# Fitting a helical minibinder to 7-carboxy-7-deazaguanine synthase

A protein surface that mixes hydrocarbon with charge poses a chemical problem: a binder must cover the nonpolar atoms closely while leaving the polar ones a partner or access to water. This site on 7-carboxy-7-deazaguanine synthase, from an unclassified Candidatus Omnitrophota bacterium, presented that problem to an 83-residue minibinder.

Target sequence: MEVFSSIQGEGIYAGQPQVFVRFYGCNMNCAYCDTPSEGIAQETTVKSVMDAVSDSNRDKSIRTVSLTGGEPLLYSNYLKILIPNLRRQGYKIYLDTNGTLPNELKEIIDLVDIVAMDVKLPSSTCDKSFWAEHKEFLMIAKPKDLFVKAVITSRTYEGDFLKAVELVESVDCDIPFVLQPASRFRDFKDVPEIATLIKWQKAANSRLRDVRIIPQVHKIWGLR

Starting binder: GRRSRRSRERVRRFLARLLRALASGEPEEFEEAIEEYEENPEDYDGDDDGEILEYLVEIMRAWAEESREDRRRRRRRRRRRRR

Predicted structure:
């Protein structure tokens, strides 16, 4: 687990200062993921994490803690203890999740303020599909400040993208949907053309009321 | 790094502002950010931060242009239907 302050680099809160609590470990192996698998895979006490959060935010200018990783919901029992402590310090809780663990979400959803959920497109991830899990996840998260992001690569099938749009529409067409182009910087070569992003934004916006294009930039800033 | 710490901080603050503008999802809000970038392009060149800014601005330009063309197409279609 790692704690640091930075600027949120993806999703509709991109550009916002946040404190990040990054968990290691994931239940997926997405092709476009460049999160280091090595590092501190060490269990940490709630007290030591609270101290690290405070140290990262000494001037108290930051009001949001992002739970990210890997997949934070793998640690739902730990989150049940950590999140109430963070909330007592006045933080909003931002959950960044792959949207594949609805049962674990149920356990902590009442404690979360913002849900940033991936919809995993099989042609982008090169992993199995999670359409049923995603639908259940969306239904549980719907009462919260929820938005969806879908990573688009040069290999992403339009059919997978449109299926994700239809899935979100079937839950609530007012849920913001973000097209997130895979990073073109350094690591991954399979980035989409901008013309494709514009075309797909327009197609999705015929079904969903709020469709945005927001690239992922935090790793390019040399930030964690 | 050839830039000073203060110069890099200024570029990163502008990058954060551009990203917030893009994240708003409102193409009409991109214009001010695009104009600020274009007035001082040399402030942002020559490193990784400059490449990010250029990419964001490319997306913003393309999206804003498509949005303007959609509005023009809708206005022409309304005028034809009223005739």
């Amino acid at each position: 687990m790692e704690v640091f302050s930075s600027i949120q680099g993806e999703g509709i809160y991109a550009g916002q200062p946040q404190v990040f609590v990054r968990f290691y470990g994931c239940n997926m192996n997405c092709a476009y993921c460049d999160t280091p698998s090595e590092g501190i895979a060490q269990e940490t006490t709630v007290k030591s994490v609270m101290d690290a959060v405070s140290d990262s935010n000494r001037d108290k200018s930051i009001r949001t803690v992002s739970l990210t990783g890997g997949e934070p919901l793998l640690y739902s029992n730990y989150l049940k203890i950590l999140i109430p402590n963070l909330r007592r310090q006045g933080y909003k809780i931002y959950l960044d999740t792959n949207g594949t663990l609805p049962n674990e979400l149920k356990e902590i959803i009442d404690l979360v303020d913002i849900v940033a959920m991936d919809v995993k497109l099989p042609s982008s991830t090169c992993d199995k599909s999670f359409w049923a899990e995603h639908k259940e996840f969306l239904m549980i998260a719907k009462p919260k400040d929820l938005f969806v992001k879908a990573v688009i690569t040069s290999r992403t099938y339009e059919g997978d993208f449109l299926k994700a749009v239809e899935l979100v529409e079937s839950v609530d067409c007012d849920i913001p949907f973000v097209l997130q182009p895979a990073s073109r910087f350094r690591d991954f070569k399979d980035v989409p053309e901008i013309a494709t992003l514009i075309k797909w934004q327009k197609a999705a916006n015929s079904r969903l009321r709020d469709v945005r294009i927001i690239p992922q930039v935090h790793k390019i800033w040399g930030l964690r | 790094g050839r830039r000073s710490r203060r110069s890099r901080e200024r570029v990163r603050r502008f990058l954060a502002r551009l990203l917030r503008a893009l994240a708003s999802g409102e193409p009409e809000e991109f214009e001010e950010a695009i104009e600020e970038y274009e007035e001082n392009p040399e402030d942002y060149d020559g490193d990784d931060d400059g490449e990010i800014l250029e990419y964001l601005v490319e997306i913003m330009r393309a999206w804003a242009e498509e949005s303007r063309e959609d509005r023009r197409r809708r206005r022409r279609r309304r005028r034809r239907r009223r005739r």

All structures and binding changes here were computed, not measured in a laboratory.

In the starting model, binder helix 1 lay against target Ala14, Gly15, Ile214 and Trp221. Binder helix 3 covered target Ile194, Ile198 and Ile213 and formed salt bridges with target Lys202. Both helices met target Pro215 and Val217.

Each mutant was compared with the reference, the best design up to that point, and its swaps were kept only if it became the new reference. All swaps were in the binder. They came in groups, so explanations involving any single swap are inferences.

## Where helices 1 and 3 met the target

Ser24Gln + Ile52Ala + Tyr55Lys + Glu58Met ranked far worse than the starting design. Binder Ile52 had rested on target Val217 and Ile220, and binder Tyr55 on target Arg184, Ile194 and Pro215. The mutant could not be placed reliably, perhaps because a short alanine and a charged lysine covered this largely nonpolar surface poorly.

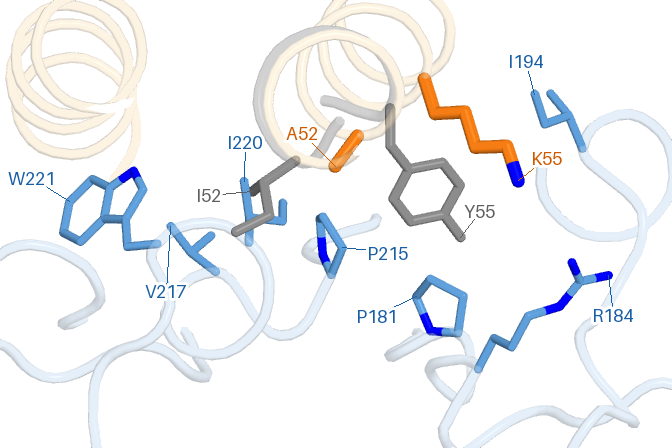
Tyr55Lys and Ile52Ala, with old side chains in gray, new ones in orange and target residues, including Ile194, Pro215 and Val217, in blue. The close-ups each come from a single predicted structure, whose polar contacts are dashed; the discussion ignores those that don't recur across predictions.

Leu19Ile + Ser24Lys + Asp48Ser + Tyr55Gln was predicted to weaken binding greatly, and gave no dependable complex. Binder Leu19 had touched target Ala14, Val217 and Trp221. Moving its branch point toward the backbone may have spoiled that fit, while binder position 55 again lost its ring.

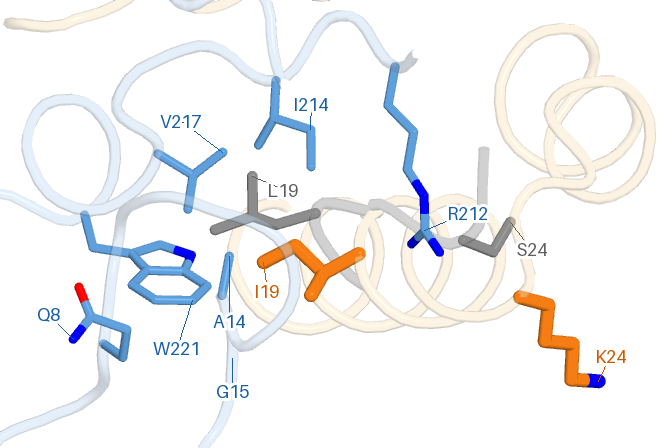
Leu19Ile and Ser24Lys with target Ala14, Arg212, Val217 and Trp221.

Arg20Gln + Glu32Arg + Ile52Met + Asp70Glu scored above the starting design and became the reference. Binder Gln20 kept the hydrogen bond to the backbone of target Gly15, which an amide can make without a charge, and binder Glu70 kept the salt bridge to target Lys202. Binder Met52 retained target Val217 but not Ile220, and binder Arg32 had no lasting contact. Binder Leu15 and Ala23 lost their packing against target Trp221 and Ile12, respectively. These contacts did not explain the gain.

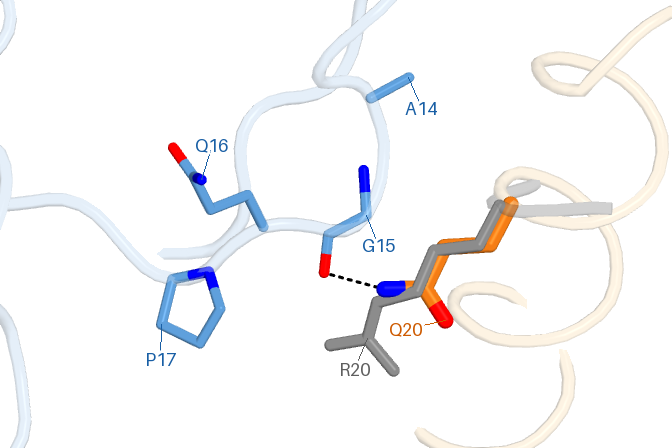
Arg20Gln with target Ala14, Gly15, Gln16 and Pro17.

## Along target Ile198 and Lys202

With Ser24Gly + Leu56Val + Ala62Ile + Trp63Ser, the modelled interaction became much weaker. Binder Trp63 had spanned target Ile198, Gln201, Arg212 and Ile213, whereas serine only grazed the last of these. The binder shifted, and although its Met52 gained contacts, its Leu22 and Ala23 no longer rested on target Pro215 and Ile214. Loss of the broad indole ring was a plausible cause.

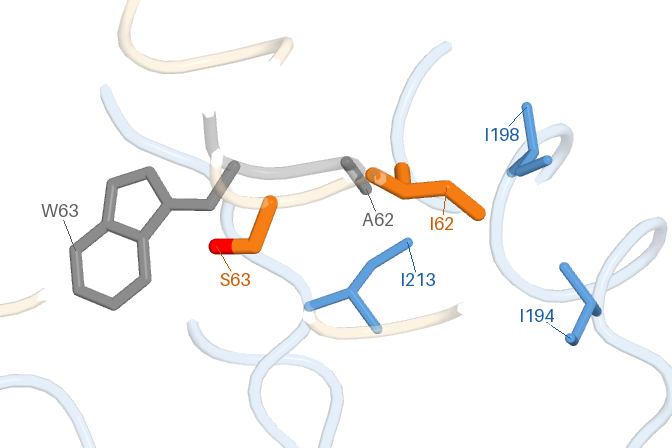
Trp63Ser and Ala62Ile with target Ile194, Ile198 and Ile213, the reference binder laid onto the mutant's pose.

Ala16Val + Ala23Met + Ile59Asp + Glu66Gly scored far below the reference. Binder Ile59 had sat among target Ile194, Ile213 and Pro215, where burying a carboxylate would be costly. The binder docked differently, pairing its Asp59 with target Arg212 and setting its Met23 against target Pro181 and Leu197. The new salt bridge evidently did not make up for the original arrangement.

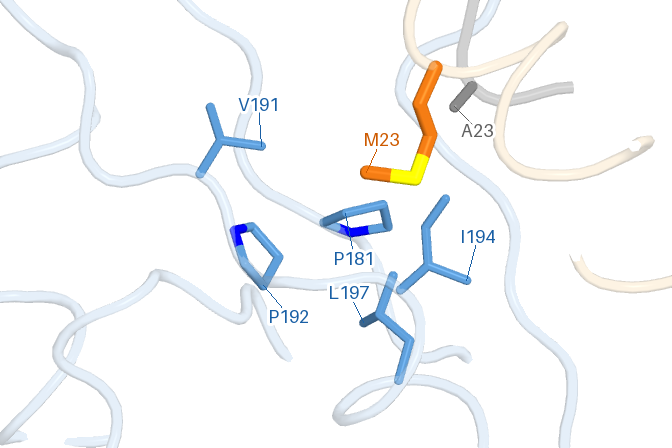
Ala23Met with target Pro181, Ile194 and Leu197, the reference binder laid onto the mutant's pose.

Arg5Pro + Glu9Arg + Arg12Glu + Glu66Gln was predicted to be harmless, ranking about level with the reference, which was retained. Binder Gln66 gave up the salt bridge to target Lys202 but stayed against target Ile198. Target Trp221 lost contact with binder position 12 and gained binder Leu15 and Leu18, while binder Met52 and Tyr55 lost some packing. The gains and losses may have cancelled, and that salt bridge appeared dispensable.

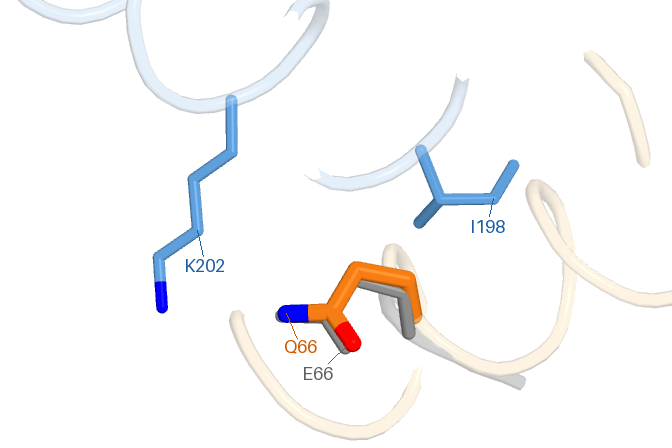
Glu66Gln with target Ile198 and Lys202.

Glu9Gln + Gln20Leu + Glu58Val + Trp63Thr was predicted to be very harmful, leaving the binder's placement uncertain. A leucine side chain could not donate the hydrogen bond from binder position 20 to target Gly15. Threonine, like serine earlier, was probably too small to replace the tryptophan.

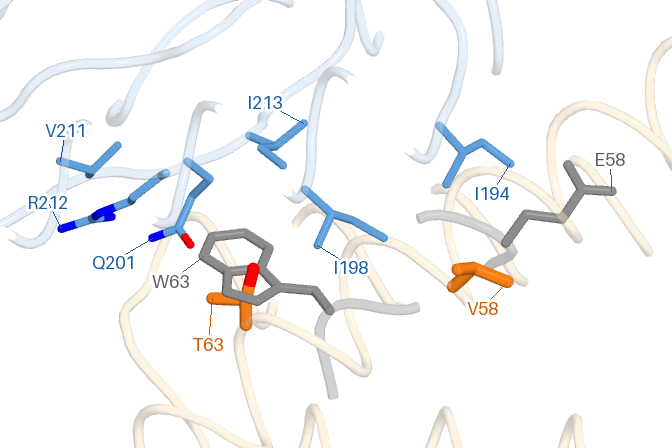
Trp63Thr and Glu58Val with target Ile194, Ile198, Gln201 and Ile213.

Ala16Ile + Asp48Glu + Ala64Leu + Glu66Gln was predicted to strengthen binding and became the reference. Binder Ala16 had only brushed the surface, but isoleucine settled against target Gly15 and Trp221. Binder Gln66 lay along target Ile198 and Lys202, without the former salt bridge, and binder Glu48 and Leu64 made no persistent target contact. Since Glu66Gln had also appeared in a neutral mutant, added nonpolar packing by Ile16 was a reasonable, though unproven, explanation.

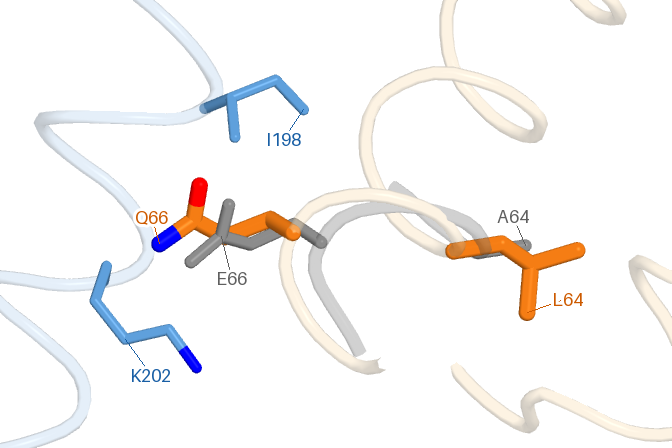
Glu66Gln and Ala64Leu with target Ile198 and Lys202.

## Around the target's Pro215 loop

Leu22Ser + Ala23Asn + Gly25Asp + Asp49Phe ranked far worse than the new reference and yielded no trustworthy structure of the complex. Binder Leu22 had covered target Pro215. Binder Ala23 had touched target Ile214 while its backbone hydrogen-bonded to target Arg212. Polar replacements probably suited these nonpolar contacts badly.

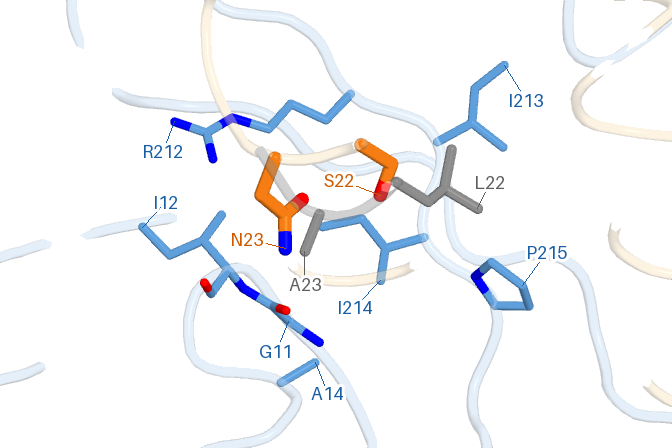
Ala23Asn and Leu22Ser with target Arg212, Ile214 and Pro215, the mutant laid onto the reference pose.

Leu15Phe + Glu48Arg + Asp49Asn + Glu58Tyr made the modelled interaction much weaker, with no clear binding position. Of the replaced residues, only binder Leu15 had packed appreciably, against target Val217 and Ile220. A rigid ring may have fitted poorly there, although removing three acidic residues also made an arginine-rich binder more positive.

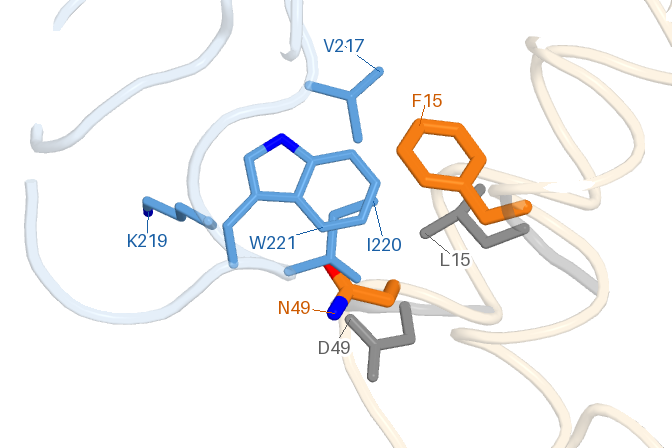
Leu15Phe and Asp49Asn with target Val217, Ile220 and Trp221, the mutant laid onto the reference pose.

Arg12Glu + Asp49Leu + Leu56Phe + Ile59Leu was predicted to weaken binding sharply, and its docking was unresolved. Binder Leu56 and Ile59 had both met target Pro215. Their replacements were still hydrophobic, suggesting that size and branching mattered too, though the other swaps could have contributed.

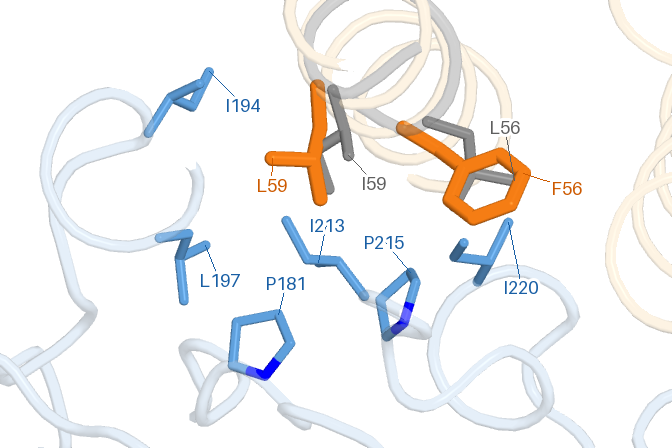
Ile59Leu and Leu56Phe with target Ile194, Ile213 and Pro215.

Met52Gln + Tyr55Phe + Glu58Asp + Glu70Met scored far below the reference and could not be positioned with confidence. Glutamine put a polar amide where binder Met52 had touched target Val217. Phenylalanine kept the ring that had covered target Pro181, Ile194 and Pro215 but lacked the hydroxyl. Either change might have been costly.

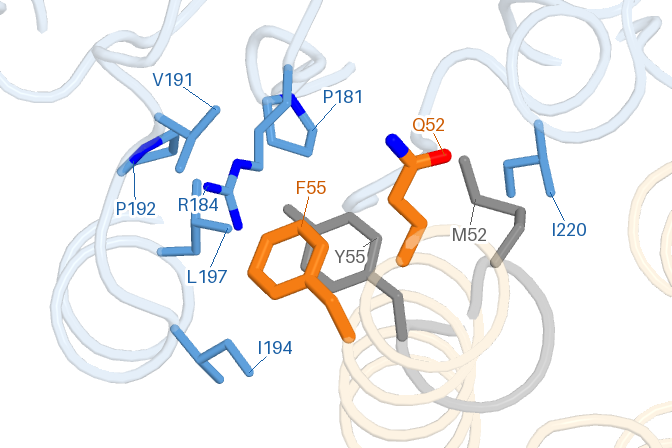
Tyr55Phe and Met52Gln with target Pro181, Arg184, Ile194 and Ile220.

Leu19Tyr + Leu56Met + Glu58Asp + Ala62Leu was predicted to be strongly harmful. No reliable complex emerged, but the earlier contacts suggested crowding. Binder Leu19 had already reached target Ala14 and Val217, and binder Ala62 had reached target Ile198 with just a methyl group.

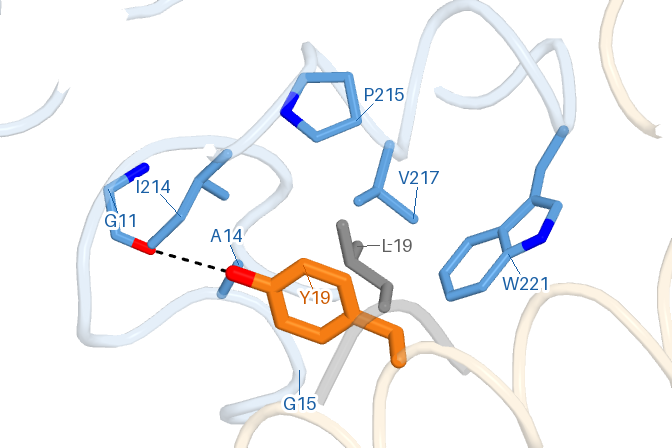
Leu19Tyr with target Ala14, Gly15 and Val217.

## Beside target Pro181 and Ile194

Tyr55Ala + Glu58Arg + Ile59Pro + Ala62Val ranked far worse, with no convincing placement. Binder Tyr55 and Ile59 had jointly covered target Ile194 and Pro215. Alanine removed the ring, and proline, which lacks a backbone amide hydrogen, probably disturbed helix 3.

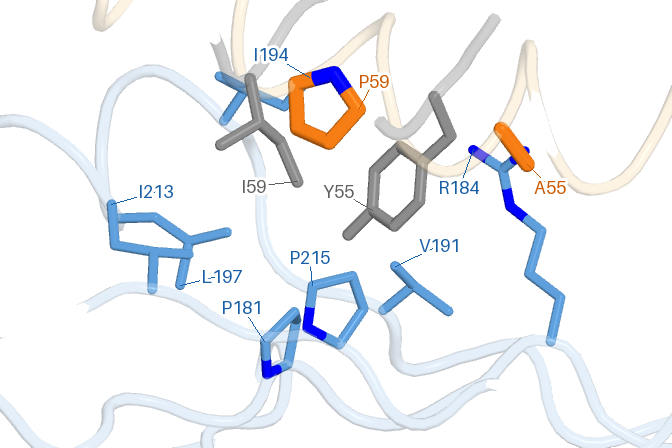
Ile59Pro and Tyr55Ala with target Pro181, Ile194, Ile213 and Pro215, the mutant laid onto the reference pose.

For Ser24Ala + Tyr55Ser + Glu58Lys + Glu70Gln, predicted binding was much weaker. The binder adopted another orientation, in which its Ser55 merely skimmed target Arg212. The other replaced residues had made only marginal contacts, so losing the tyrosine's coverage of target Pro181, Ile194 and Pro215 seemed the likeliest cause.

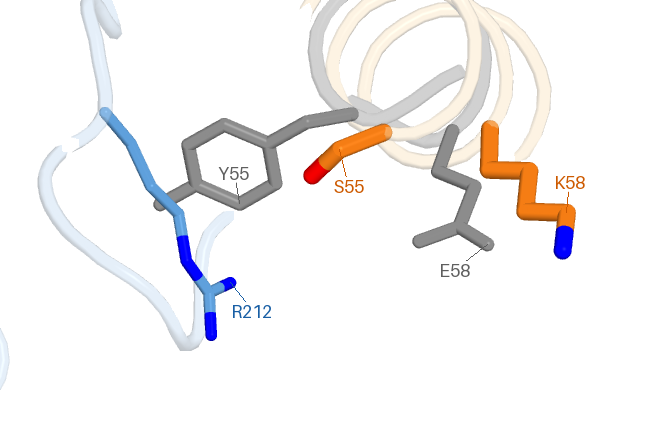
Tyr55Ser and Glu58Lys with target Arg212, the reference binder laid onto the mutant's pose.

## The face of binder helix 1

Leu15Trp + Leu19Met + Met52Thr + Glu58Val scored far below the reference, and its bound geometry was uncertain. Binder Leu15, Leu19 and Met52 had converged on target Val217. Making them bulkier, more flexible and shorter, respectively, may have broken up that cluster.

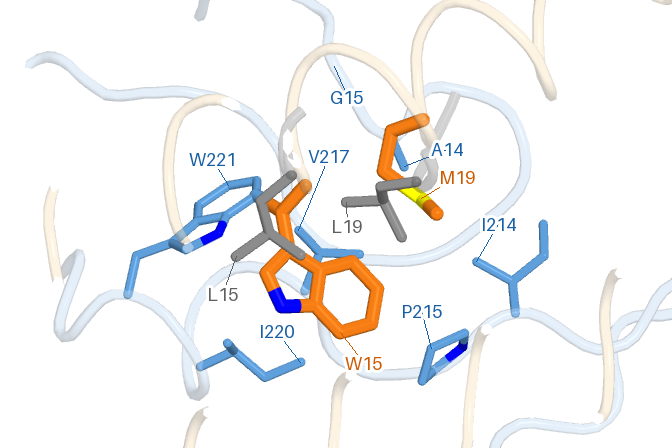
Leu19Met and Leu15Trp with target Ala14, Val217, Ile220 and Trp221.

Ile16Leu + Ala23Ile + Ser24Asp + Glu48Trp was predicted to weaken binding severely, and produced no well-defined complex. Binder Ala23 had approached closely enough for a backbone hydrogen bond to target Arg212, so isoleucine may have lacked room. Leucine might also have altered the fit of binder position 16 against target Gly15 and Trp221.

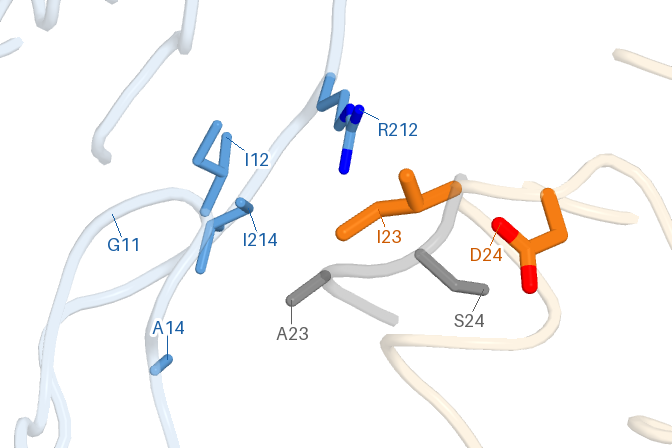
Ala23Ile and Ser24Asp with target Ile12, Arg212 and Ile214, the mutant laid onto the reference pose.

## The interface as a whole

The best design ranked better than the start and had a confidently predicted interface. It combined Arg20Gln + Glu32Arg + Ile52Met + Asp70Glu with Ala16Ile + Asp48Glu + Ala64Leu + Glu66Gln.

Final binder: GRRSRRSRERVRRFLIRLLQALASGEPEEFERAIEEYEENPEDYDGDEDGEMLEYLVEIMRAWLEQSREERRRRRRRRRRRRR

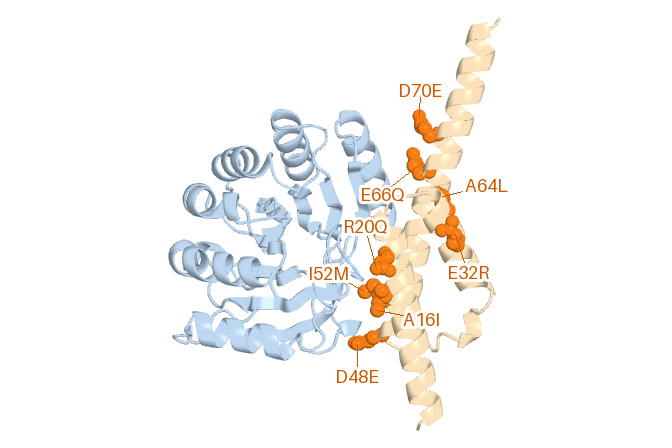
The final complex, with the target in pale blue, the binder in pale orange and side chains that differ from the start as orange spheres.

The predictions favored a closely fitted, mostly nonpolar face built from two helices. On binder helix 1, this meant aliphatic side chains at Leu15, Ile16, Leu19 and Leu22, covering the target from Ala14 and Gly15 across to Pro215, Val217 and Trp221. It also meant a polar residue such as glutamine at binder position 20, and a small alanine at position 23 beside target Arg212 and Ile214.

On binder helix 3, they favored methionine or isoleucine at 52, aliphatic Leu56 and Ile59 against target Pro215, and a compact Ala62. The large aromatics Tyr55 and Trp63 flanked this binder patch, covering target Ile194 and Ile198, respectively. Neutral glutamine served at binder position 66 despite the nearby charge of target Lys202.

The predictions disfavored mutants that shrank those aromatics, enlarged binder Ala23 or Ala62, or put polar groups or proline into the nonpolar face. Even conservative swaps within that face appeared in mutants that ranked far worse. So did every replacement of binder Ser24, Asp49 or Glu58, but always alongside swaps at more central positions, leaving their own importance unknown.